# Side-chain changes in a minibinder against a Marinomonas toxin

The site on this Marinomonas toxin posed a problem of mixed chemistry. Its largely helical surface interleaved hydrophobic side chains with polar and charged groups, and a binder had to cover the former without stranding the latter away from water or a partner.

Target sequence: MKGFALEISAIAQKDLEHIYQYSLSEWGVHRASHYLSAIQSKLIELSDNPKMGQERPDLLTNTRIVFVGSHIIFYLITEQRLEILRVLHERQDQINYFEQ

Starting minibinder, 85 residues: DELEEEFRRNNIEYHKFAILNIKRTPENARRALELARKEKEVAERMLEKGIGDKEELEGLIEFLDEEIEMLEEMLEELEEEEEEE

Folding the sequences together gives this model.
């Protein structure tokens, strides 16, 4: 019943805003709304099942990923907290984004 | 072009709120409802005036109708749970 406390980092918030704005310009408001809703549903699913993602310790300790649409959610699990680190397009170079 | 600007603000505000405030609480549900209803109202006014893409606006309104119905049901459940002892 209780999920993890989900927090979205300031950088991930900007990622989500950019994704929505890009989606609006490319697909229009209807498709963009559905796409963002799919991301929201995945975030809710994560808060209920934080360990569902694939472990990626090569990026950062305790980092996991899940896919949604053409994007990847990067997150951490600590002491009943789930922190969203980034939301990046699947074709981006993931290692460079974390080392910058 | 005040209506198009109002639409852009409401559309962005609703989706930003919805994605950033996913915890199911009565406060979040009430705020999401307020924003969704306002976005729908503005979209309907744009349709009436022939501003914007008709198909996109009709799809958005249908999407928002579904969201509003879900939020109304969720809010009723959340408020009942808070009042029960």

All structures were modeled, so every effect on binding is a prediction rather than a measurement. Each mutant was made from, and compared with, the best design so far, called the current lead. All changes were in the binder.

## Around target V29 and along binder helix 1

F7R replaced a helix 1 phenylalanine that rested against target V29. Binding after this change was predicted to be reduced. The arginine could not be placed with confidence, but a flexible, charged side chain was plausibly a poor substitute for a ring against valine.

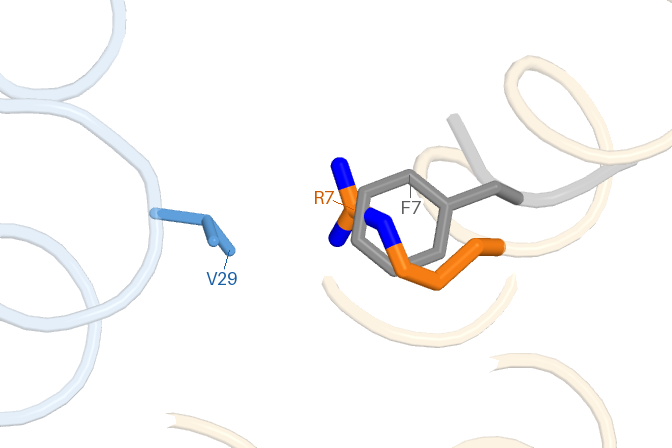
F7R beside target V29, with the old side chain in gray, the new one in orange and the target in blue. In every panel, a dashed line is a polar contact in that particular model; a bond that most other predictions lack is treated as absent in the text.

E56Y removed a helix 3 glutamate that hydrogen-bonded to the backbone of target V29 and H30. The mutant was predicted to be a far worse binder. Its pose was uncertain, although a bulky phenol seemed unlikely to reproduce the carboxylate's hold on the backbone.

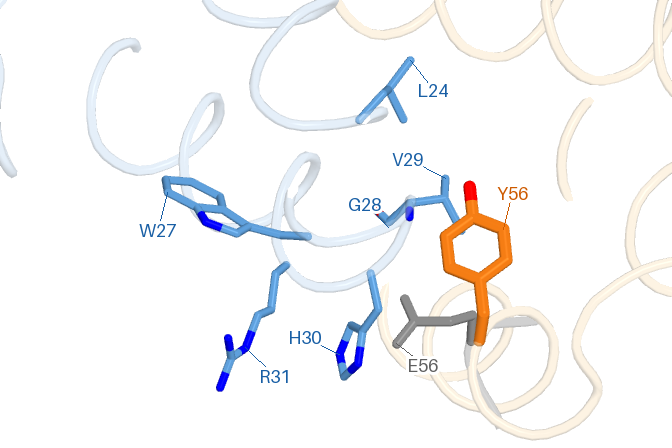
E56Y laid onto the earlier design's pose, near target G28, V29 and H30.

L20M altered a helix 1 leucine lying against target I8 and Q13. This variant was expected to engage the target about as strongly as the current lead, and the starting design was retained. Methionine kept only the Q13 contact, suggesting that contact with I8 contributed little.

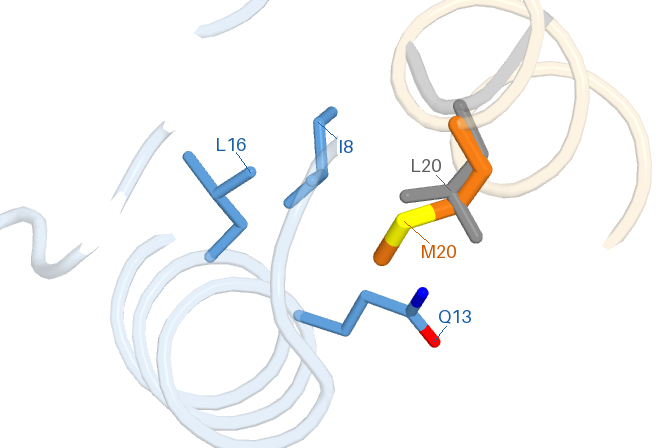
L20M with target I8, Q13 and L16.

E56D shortened the side chain bonded to the backbone of target V29 and H30 by one methylene. The change was a predicted improvement, and the mutant became the current lead. Aspartate preserved the hydrogen bonds and also settled against target G28 and V29. Backbone amides near the start of a helix often lack partners, and the shorter carboxylate may have satisfied them with a closer fit and less flexibility to lose.

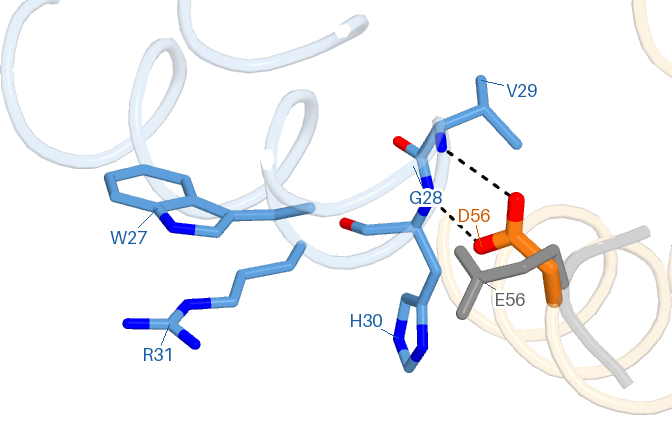
E56D with target G28, V29, H30 and R31.

K16H replaced the helix 1 lysine that formed a salt bridge with target E17. Computed binding fell, and the change was dropped. Histidine only grazed E17, probably because it was too short, and too rarely charged at neutral pH, to sustain the ion pair.

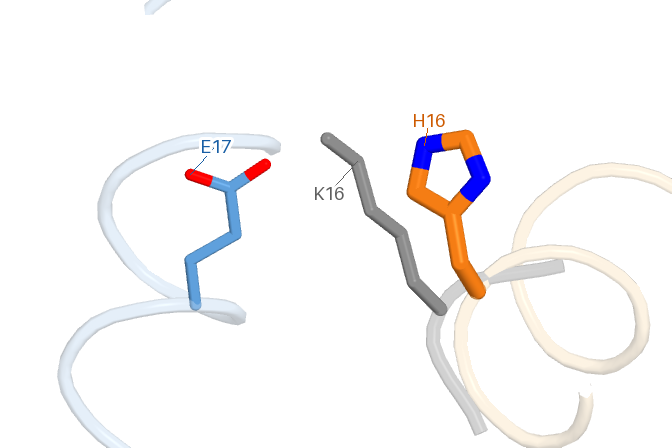
K16H opposite target E17.

H15Y/I22M changed both helix 1 and the following loop. Binder H15 had touched target Y20 and hydrogen-bonded to S33, while binder I22 had lain against target L6, Q40, L43 and I44. The mutant was modeled as a worse binder. The tyrosine met target Y20 and L36 but lost the hydrogen bond, and the methionine lost I44. Nearby, binder I19 parted from target L36 and I39, and binder L20 from target Q13. The packing appeared to have loosened, but neither change could be blamed individually.

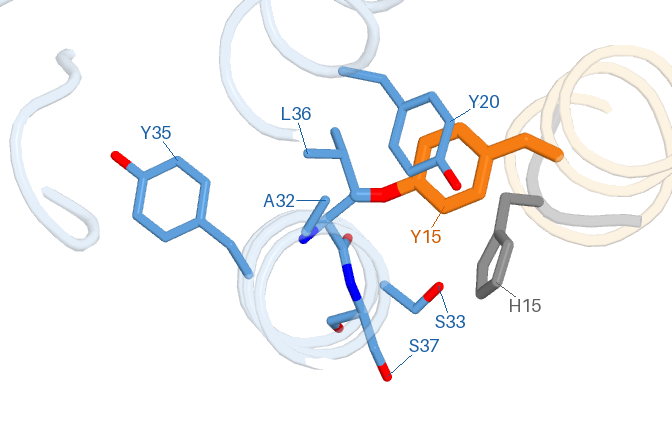
H15Y among target Y20, S33, L36 and S37.

## The surface between the target helices and its margins

N11L replaced a helix 1 asparagine that touched and hydrogen-bonded to target Y20. The variant was predicted to bind about as strongly as the current lead and was not kept. Leucine contacted target V29 instead, while binder I19 lost target L16 and I39. The new hydrophobic contact may simply have offset the losses.

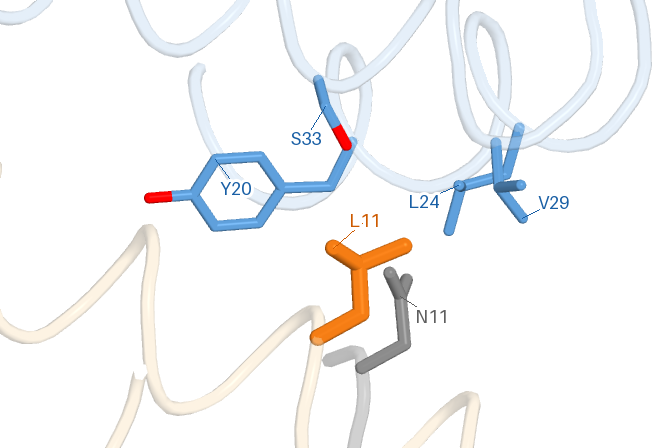
N11L with target Y20, L24, V29 and S33.

L20S/G59I changed a leucine resting on target Q13 and a helix 3 glycine that brushed target H30. The pair was a large predicted setback. Neither new residue had a reliable position, so contacts could not explain the result. Lost hydrophobic surface at position 20 and crowding at position 59 were both possible causes.

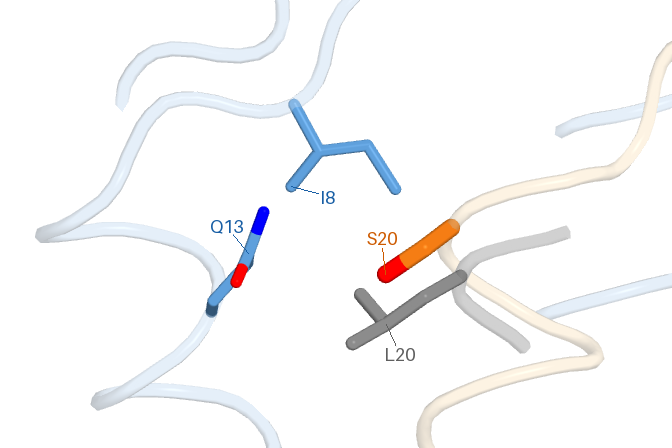
L20S beside target I8 and Q13.

N11F put an aromatic ring in place of the asparagine bonded to target Y20. Predicted binding was greatly improved, and this mutant became the current lead. The phenylalanine lay against target L24, V29, A32, S33 and L36. Binder R8 also gained contact with target L24, and binder K16 and I19 with target Y20. In exchange, binder H15 left target Y20, binder L20 left target Q13, and binder A18 lost a backbone hydrogen bond with target Q40. Because leucine had been neutral here, the gain probably required a ring large enough to span this mostly nonpolar patch.

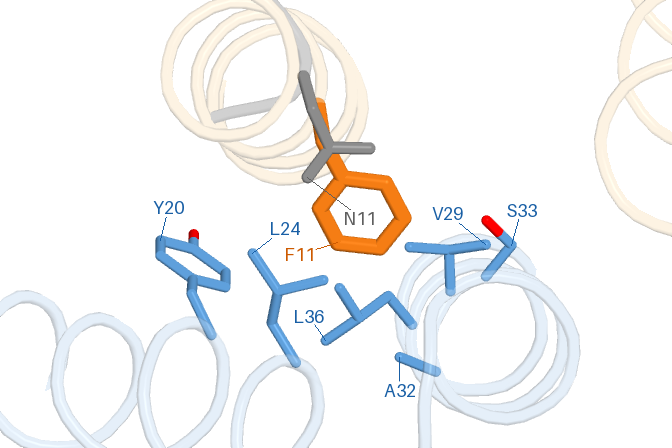
N11F among target Y20, L24, V29, A32, S33 and L36.

A18N/E39F changed a helix 1 alanine in marginal contact with target Q40 and a helix 2 glutamate with no consistent target contact. The mutant was predicted to be a better binder, and both changes entered the current lead. Binder N18 lay against target Q40, while binder F39 only skimmed target V29 and S33. Binder F11 exchanged target S33 for Y20. Fuller contact with Q40 or a slight resettling of the ring may have helped, but neither change was tested alone.

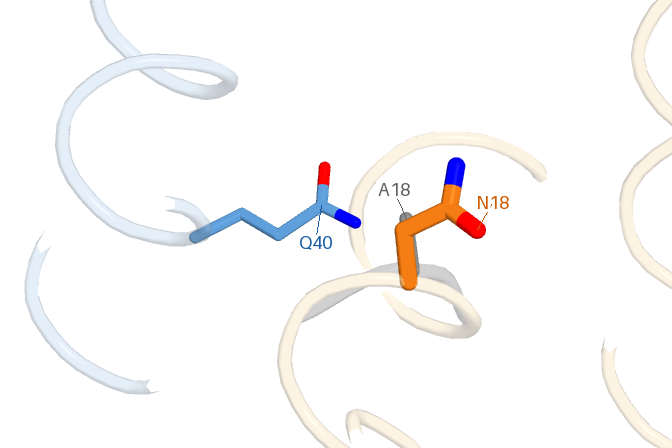
A18N beside target Q40.

## The binder loop and the neighborhood of target S33

I22L exchanged the loop isoleucine, which sat against target L6, L43 and I44, for its isomer. In the model, the variant engaged the target about as strongly as the current lead, and it was not adopted. Leucine reached the same residues, suggesting that this hydrophobic patch tolerated either branching pattern.

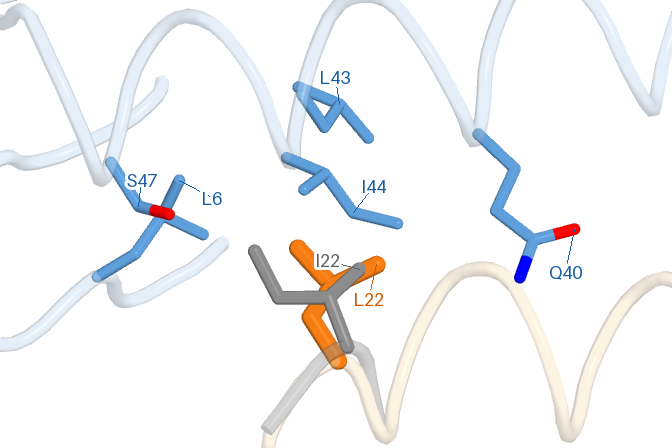
I22L with target L6, L43 and I44.

F63L removed a helix 3 ring that covered target S33, H34 and S37. This was a predicted setback. Leucine made only glancing contact with target H30, S33 and H34, and binder N18 lost target Q40. The smaller side chain probably could not match the reach and flat face of phenylalanine along this helix.

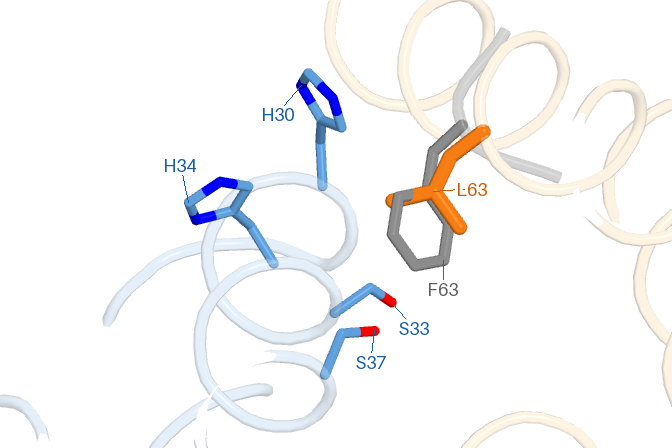
F63L with target H30, S33, H34 and S37.

H15N replaced the histidine that, in the current lead, touched target S33 and L36 and hydrogen-bonded to S33. Predicted binding was essentially unchanged, and histidine was retained. Asparagine kept only the L36 contact, implying that the hydrogen bond offered little net benefit, as is common where water can compete.

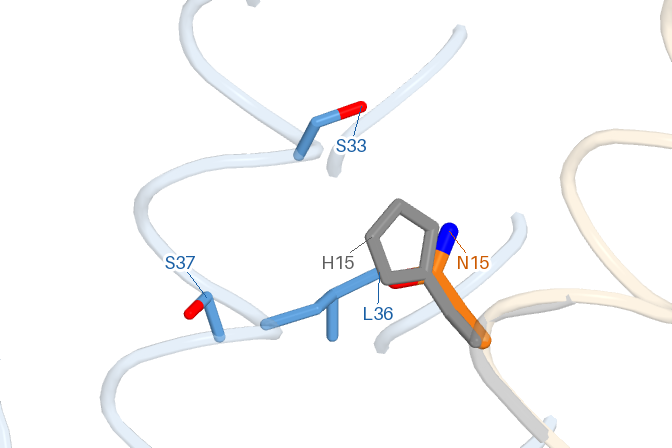
H15N with target S33, L36 and S37.

## The target surface from E17 to H30

F11H altered the ring seated against target Y20, L24, V29, A32 and L36. The mutant was computed to be a far worse binder. Histidine kept target Y20 and V29 and hydrogen-bonded to S33, and binder G59 gained a backbone hydrogen bond with target H30. However, the ring lost L24, A32 and L36, binder R8 left target L24, and binder K16 and I19 left target Y20. The added hydrogen bonds apparently could not repay the nonpolar packing given up by a smaller, more polar ring.

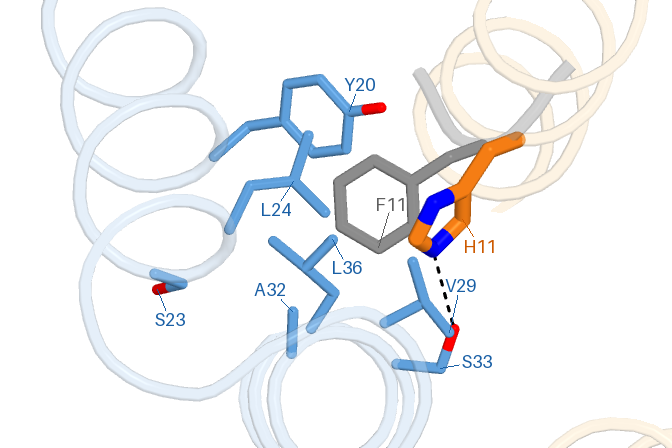
F11H among target Y20, L24, V29, A32, S33 and L36.

K16R changed the lysine that paired with target E17 and leaned on target Y20. The variant was expected to bind about as strongly as the current lead, so lysine stayed. Arginine preserved both interactions. Together with the result for histidine, this suggested that length and positive charge mattered more than the particular basic group.

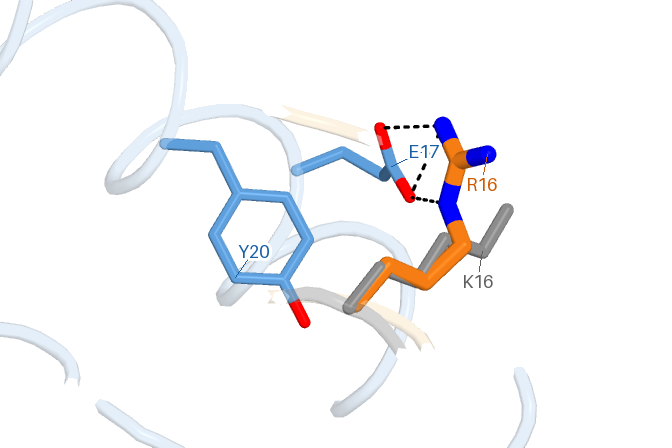
K16R with target E17 and Y20.

R8W/D56T replaced a helix 1 arginine touching target L24, along with the aspartate that lay against target G28 and V29 and bonded to the backbone of V29 and H30. The combination was a predicted setback and was not kept. Tryptophan still touched L24, but threonine lost the hydrogen bonds and scarcely reached V29 and H30. Binder G59 gained a backbone hydrogen bond with target H30, while binder F11 lost target Y20. Removal of the carboxylate was a plausible cause, consistent with E56Y, although an effect of tryptophan could not be excluded.

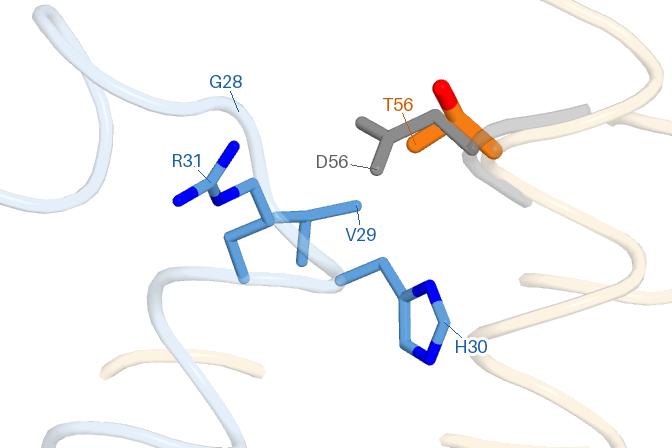
D56T with target G28, V29, H30 and R31.

## The interface as a whole

The best design carried N11F/A18N/E39F/E56D. It was predicted to bind far better than the starting design, and its interface was modeled with confidence.

Final sequence: DELEEEFRRNFIEYHKFNILNIKRTPENARRALELARKFKEVAERMLEKGIGDKEDLEGLIEFLDEEIEMLEEMLEELEEEEEEE

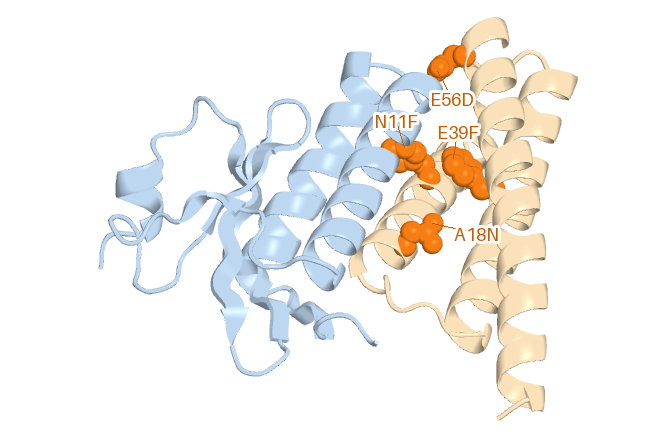
The whole final complex, with the target in pale blue, the binder in pale orange and side chains that differ from the start as orange spheres.

The predictions favored, above all, phenylalanine at binder position 11, spanning target Y20, L24, V29, A32 and L36. They also favored a short carboxylate at position 56 against the backbone of target V29 and H30, a long cation at position 16 opposite target E17, and phenylalanines at positions 7 and 63. Binder N18 and F39 were favored as a pair. Binder I19 and L60 supplied further hydrophobic contact but were never varied. There was some latitude at position 22 (isoleucine or leucine), position 20 (leucine or methionine) and position 15 (histidine or asparagine).

The predictions disfavored smaller or more polar residues at position 11, tyrosine at 56, arginine at 7, histidine at 16 and leucine at 63. H15Y/I22M, L20S/G59I and R8W/D56T were disfavored as combinations. Overall, the models preferred broad nonpolar coverage of the target helices, with charged groups placed where the backbone or an opposite charge offered a partner.